A binder for this site on a thioesterase domain-containing protein from the Terrabacteria group had to cover the exposed face of a β-sheet and the loops at its rim. Threonines, arginines and nonpolar side chains lay close together there, so the chemical problem was to bury greasy surface without leaving polar groups stripped of water and short of partners.

The target sequence was: MTSREQNIRQAFEGDPYANAQGFRITEVTETEITVSLIVRDDQINFHGGTHGGVLFSLADCAFSLASNAHGDPAVAIDTHLAITSPSGAGDELTATAREMTLGRSLATYRVDVARGDGRIVGLFTGTVFVRSAGG

The starting minibinder, 74 residues long, was: GPEIFLHVTVLYDEDEDKPRVDVSYYVREDGRDRVGFIDAYDLEEEVAKFKNLPPEVLAAVRAALAERGLELPD

Modelled complex:
Amino acid sequence: MTSREQNIRQAFEGDPYANAQGFRITEVTETEITVSLIVRDDQINFHGGTHGGVLFSLADCAFSLASNAHGDPAVAIDTHLAITSPSGAGDELTATAREMTLGRSLATYRVDVARGDGRIVGLFTGTVFVRSAGG
Amino acid sequence: GPEIFLHVTVLYDEDEDKPRVDVSYYVREDGRDRVGFIDAYDLEEEVAKFKNLPPEVLAAVRAALAERGLELPD
């Protein structure tokens, strides 16, 4: 296991909100991090679909792990979620974070949230300010 | 027609000492999903990054940039 993957898993273990929500890391590659959830009945909004806060938190979890995996402190400065398809209790949602750009101080990540049939239910874009030790 | 989801941000990049335009998009049409991301520091010099977009997406990008006082050249 790489130090990158060790850092990611350690950070996730230290996130009580993500663990209480039932989020799980299901894949870590050199370029992607996938955090998954089977939506519970207590995560449904008043319309009967997956709560928007749950969708945001799942994507944000993947984003935060990805943006802080390099070891330098990174602070989120902008996030956006578009909810693009319905989902509900019993669905398995997968939030896959990918690094789109990485500068010395400004890095942008895309997180795609998909349900079990591959349909994208959430599009998340997040940007962090990265503080470099050398800079 | 296609469903277009678009998010445009303009953020200052300290490394380049200038703003960067980020465009995140997702297009749904006839069972086809296309996702993409474009970054540009100079819309005139980098206009080619945008020219391969479907016409409807390009029009939406132009409108979003115009709302921010930015122009994407023809």

Nothing was measured in a lab; every structure and outcome here was computed. Each design was made from the parent sequence, meaning the best one up to that point.

Against the starting sequence, V35A likely tied on predicted binding. Val35, on the binder's third strand, had rested against the target's Arg110, which the shorter alanine only grazed. Binder Arg20 also gained contact with target Thr101, while binder Asp13 lost it with target Leu106. These shifts were apparently minor or offsetting, and valine stayed.

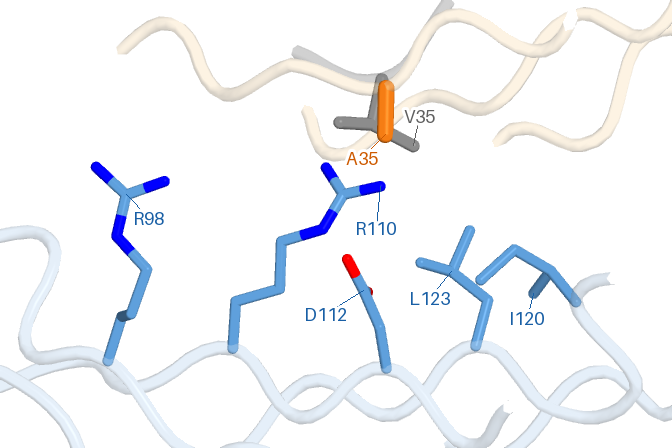
V35A is shown with the old side chain in gray, the new one in orange, and target residues including Arg110 and Asp112 in blue. Throughout, dashed lines are the polar contacts of just the one model drawn; only those that persist from model to model count as bonds in the text.

In the modelling, S24D appeared to compromise binding. Ser24, on the binder's second strand, had hydrogen-bonded to the target's Arg110 and Thr125. The mutant could not be placed reliably, so any explanation was tentative, but removing water from a carboxylate can cost more than a nearby arginine repays.

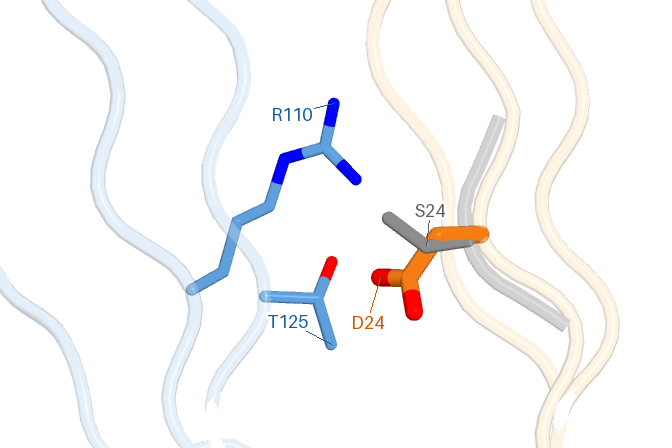
S24D is laid onto the parent's pose beside target Arg110 and Thr125.

With L11P and D15F together, expected binding was diminished. Leu11, on the binder's first strand, had leaned on target Thr127, and the binder's loop residue Asp15 had hydrogen-bonded to the backbone of target Arg104 and Ser105. No dependable complex emerged. Proline disrupts strands and a phenyl ring cannot replace those bonds, so either mutation could have been responsible.

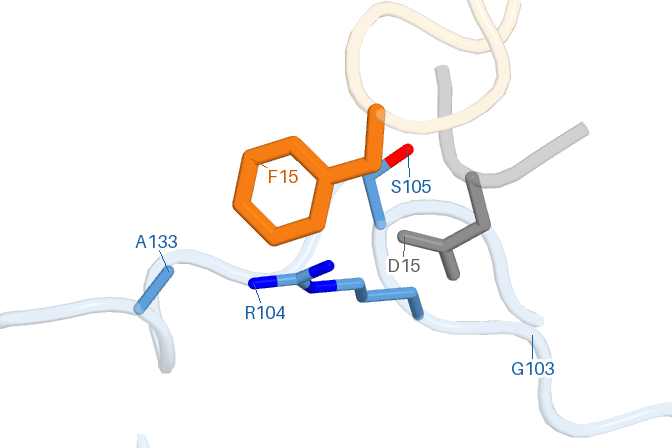
D15F is shown with target Gly103, Arg104 and Ser105.

Compared with the parent sequence, H7R likely lost on predicted binding. His7, on the binder's first strand, had nestled against the target's His80 and Thr125. The mutant's placement was uncertain, but a long, charged arginine was plausibly a poor substitute for a compact ring.

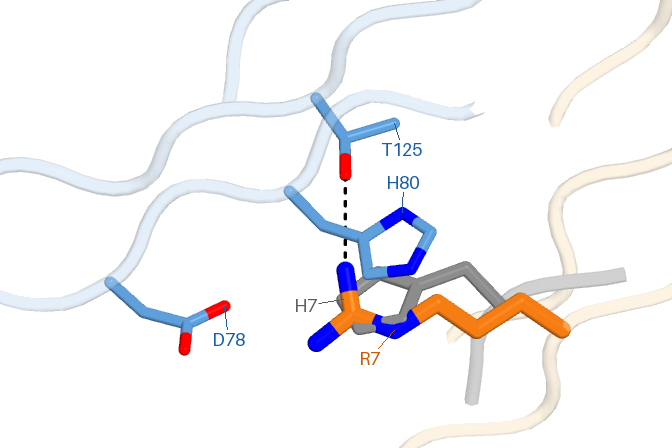
H7R is shown with target Asp78, His80 and Thr125.

S24W appeared to weaken binding in the calculations. Tryptophan removed the hydroxyl that had bonded to target Arg110 and Thr125, and no trustworthy pose was found. Its large ring probably needed more room than there was between the two sheets.

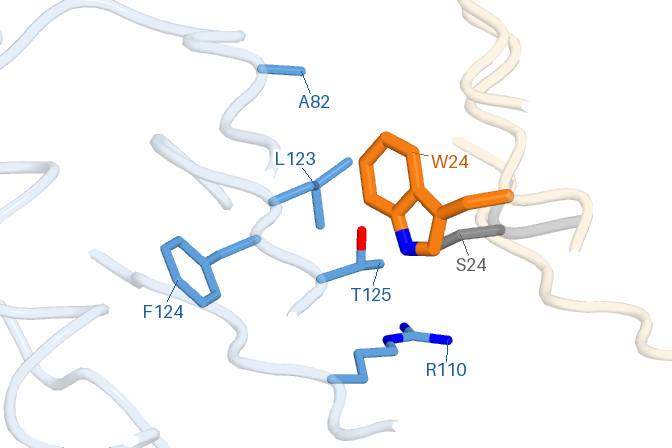
S24W is shown with target Arg110, Leu123 and Thr125.

For the Y26L design, predicted binding was greatly enhanced. Tyr26, on the binder's second strand, had lain against the target's Thr84, Ile120 and Leu123, and leucine kept the contacts with Thr84 and Ile120. The contacts alone did not explain so large a gain. Perhaps a smaller aliphatic side chain fitted this mostly nonpolar patch better, with no hydroxyl to accommodate. This design became the parent sequence.

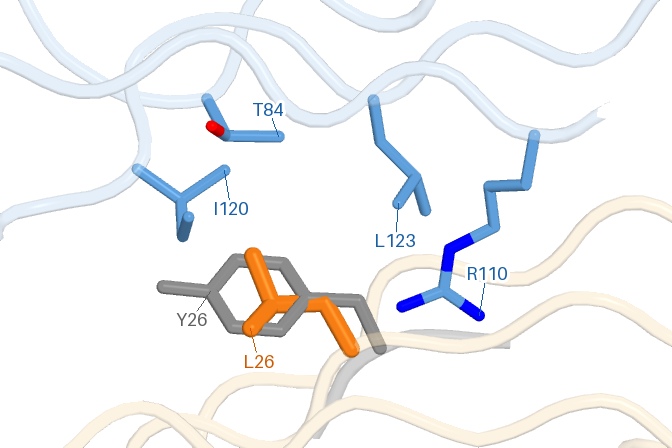
Y26L is shown with target Thr84, Ile120 and Leu123.

Against that parent, F5H with E14P likely won on predicted binding. On the binder's first strand, His5 touched target Thr84 as phenylalanine had. In the binder's loop, Glu14 had made no lasting contact, whereas Pro14 settled against target Leu106. Binder Asp22 lost its hydrogen bond to target Thr108, and binder Asp33 its salt bridge to target Arg119. Proline may have stiffened the loop while adding nonpolar contact, although this design alone could not apportion credit. Both mutations were carried forward.

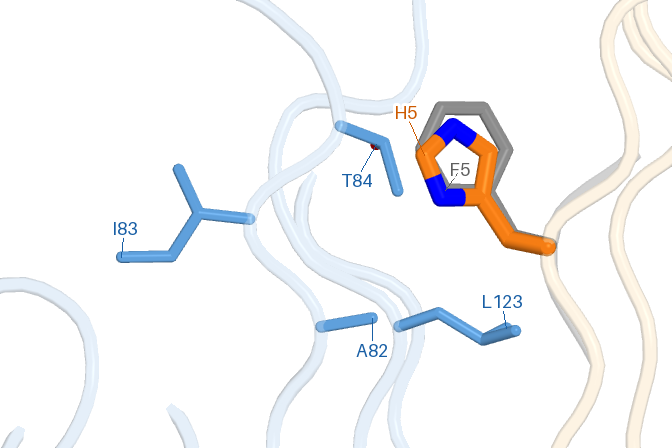
F5H is shown with target Ile83, Thr84 and Leu123.

As modelled, D39Y appeared to boost binding. Asp39, on the binder's third strand, had scarcely reached the target's Thr101, while tyrosine lay against it. An aromatic ring presumably covered the threonine's methyl group better than a short, charged side chain could. The mutation joined the parent sequence.

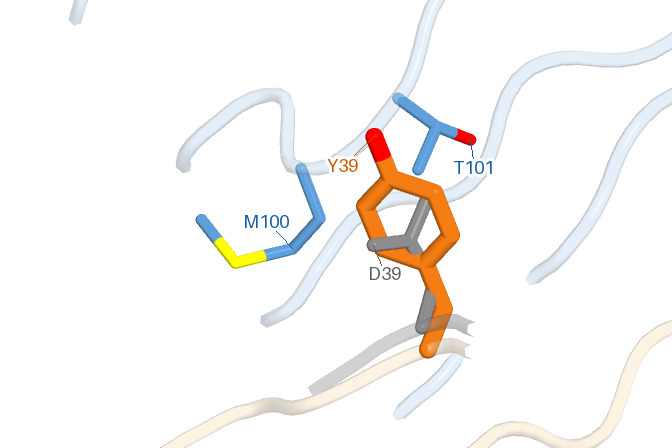
D39Y is shown with target Met100 and Thr101.

With S24A, expected binding was preserved. In this parent, binder Ser24 only brushed the target's Arg110, Leu123 and Thr125, and alanine likewise skimmed Leu123 and Thr125. The hydroxyl therefore seemed dispensable, suggesting that aspartate and tryptophan had suffered from added charge or bulk. Serine was retained.

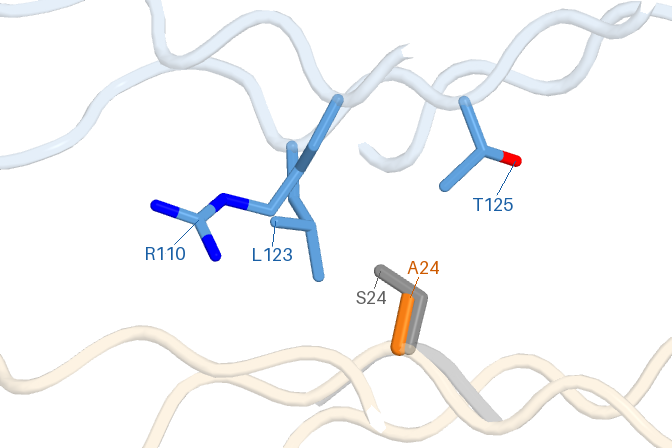
S24A is shown with target Arg110, Leu123 and Thr125.

Against the parent sequence, H7S with D33L likely lost heavily on predicted binding. Binder His7 had both touched and hydrogen-bonded to target His80. Asp33, on the binder's third strand, had rested on target Ile120 and bonded to its backbone. Serine was probably too short for the first role, and leucine's side chain could not hydrogen-bond. With paired mutations and no reliable pose, the loss could not be assigned to either.

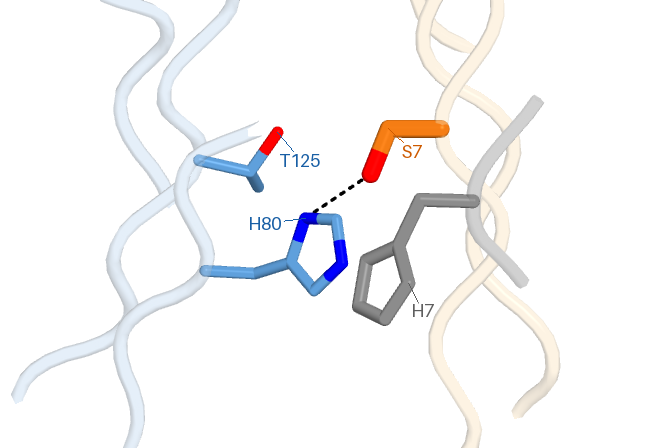
H7S is shown with target His80 and Thr125.

The reversion H5F appeared neutral for computed binding. Either ring contacted target Thr84, and binder Asp33 regained its salt bridge to target Arg119. The tie suggested that E14P had supplied the earlier joint gain, though this comparison was made with D39Y present. The parent kept His5.

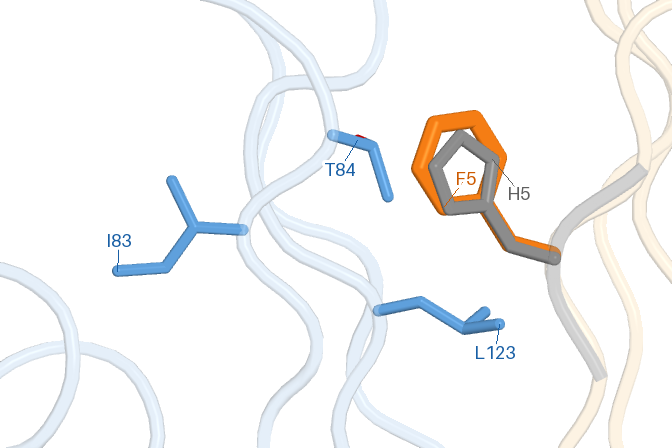
H5F is shown with target Ile83, Thr84 and Leu123.

For D15E, predicted binding was diminished. Binder Asp15 had hydrogen-bonded to the backbone of target Arg104 and Ser105, and to the Ser105 side chain. Glutamate kept the Arg104 backbone bond and added a salt bridge to that residue, but let go of Ser105. Since the charge was unchanged, the extra methylene probably spoiled a close geometric fit, which the salt bridge did not make up for.

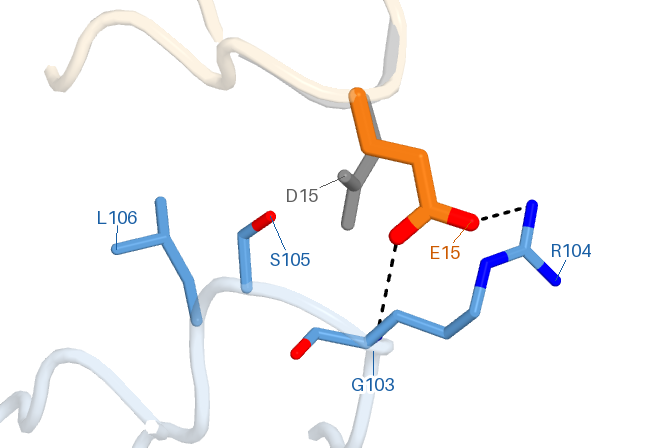
D15E is shown with target Arg104, Ser105 and Leu106.

Set against the parent sequence, R34D likely tied on modelled binding. Neither side chain at this position on the binder's third strand engaged the target consistently, which probably explained why even a charge reversal was tolerated. The mutation was not kept.

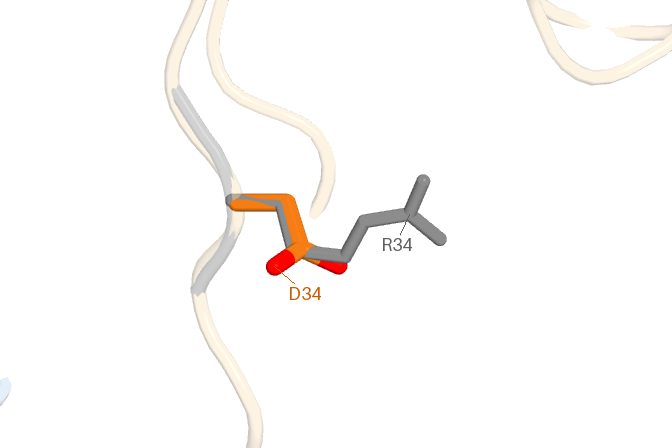
R34D is shown with no target residue near enough to be drawn.

In the prediction, R20L appeared to compromise binding severely. Arg20, on the binder's second strand, had hydrogen-bonded to target Thr108, whereas leucine made only glancing contact with target Thr101, Leu106 and Thr108. Binder Asp22 took up bonding and packing with Thr108, but binder Pro14 lost target Leu106, and binder Asp15 lost its backbone bonds to target Arg104 and Ser105. Arginine thus seemed to help hold the neighbouring binder loop in place.

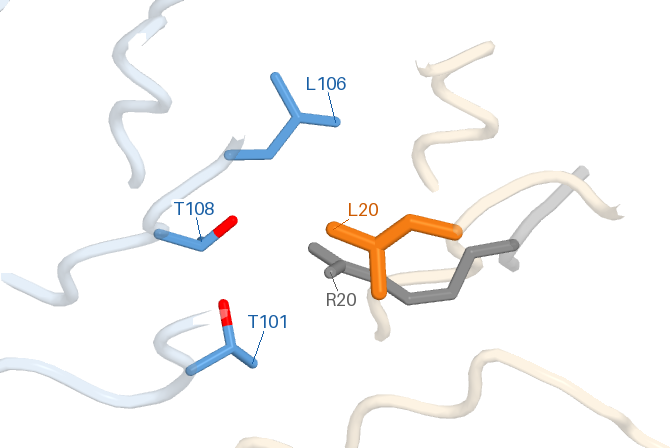
R20L is shown with target Thr101, Leu106 and Thr108.

With H5Y and S24E combined, expected binding was diminished. Binder Tyr5 kept histidine's contact with target Thr84 and added a hydrogen bond to its backbone. Where serine had hardly touched, binder Glu24 pressed on target Leu123 and bonded to target Thr125, and binder Leu26 also reached Leu123. These added contacts did not account for the loss, though partly burying glutamate's charge was a possible cost.

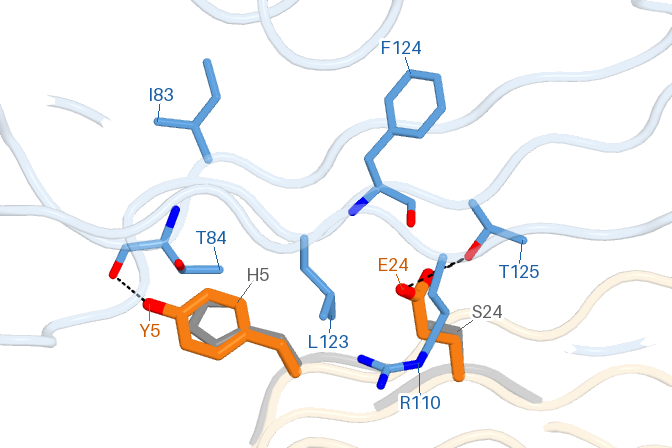
S24E and H5Y are shown with target Thr84, Arg110, Leu123 and Thr125.

Against the same parent, H5Y alone likely tied on predicted binding and was not adopted. Tyrosine again touched target Thr84 and bonded to its backbone, without evident benefit. That pointed to S24E as the liability in the preceding pair.

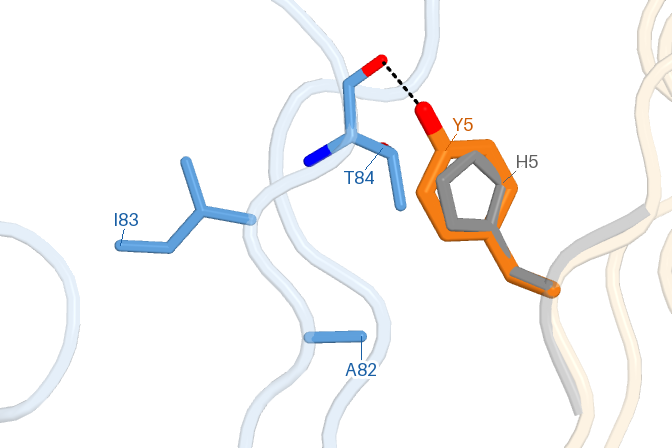
H5Y is shown with target Ala82, Ile83 and Thr84.

The best design overall carried F5H, E14P, Y26L and D39Y. Its interface was modelled with confidence, and it was predicted to bind far better than the start.

Its sequence was: GPEIHLHVTVLYDPDEDKPRVDVSYLVREDGRDRVGFIYAYDLEEEVAKFKNLPPEVLAAVRAALAERGLELPD

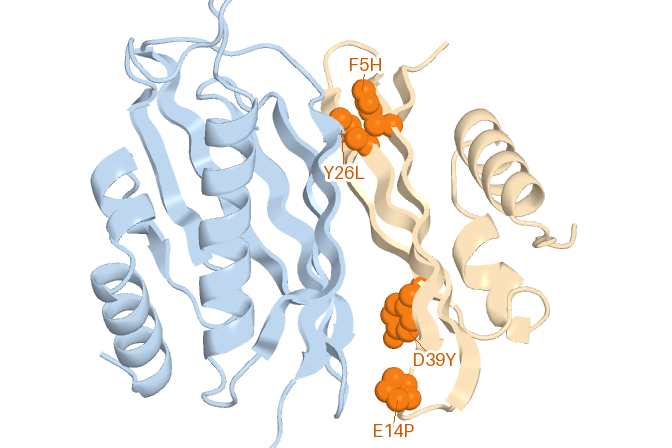
The whole final complex is shown with the target in pale blue, the binder in pale orange, and side chains that differ from the start as orange spheres.

Taken together, the predictions favored a binder with leucine at position 26 against the target's Thr84 and Ile120, tyrosine at 39 over target Thr101, and probably proline at 14 beside target Ser105 and Leu106. They also favored specific polar partners: a short carboxylate at binder position 15 for the target's Arg104 and Ser105, arginine at 20 for target Thr108, and histidine at 7 for target His80. Binder Arg28, Asp33 and Phe37 contacted the target too, but none was varied alone.

Binder position 5 accepted each aromatic ring tried, 34 tolerated a charge reversal, and 35 tolerated alanine, while 24 did best with a small, uncharged serine or alanine. The predictions argued against bulk or negative charge at 24, arginine at 7, a longer acid at 15 and, especially, leucine at 20, even where such mutations brought new contacts.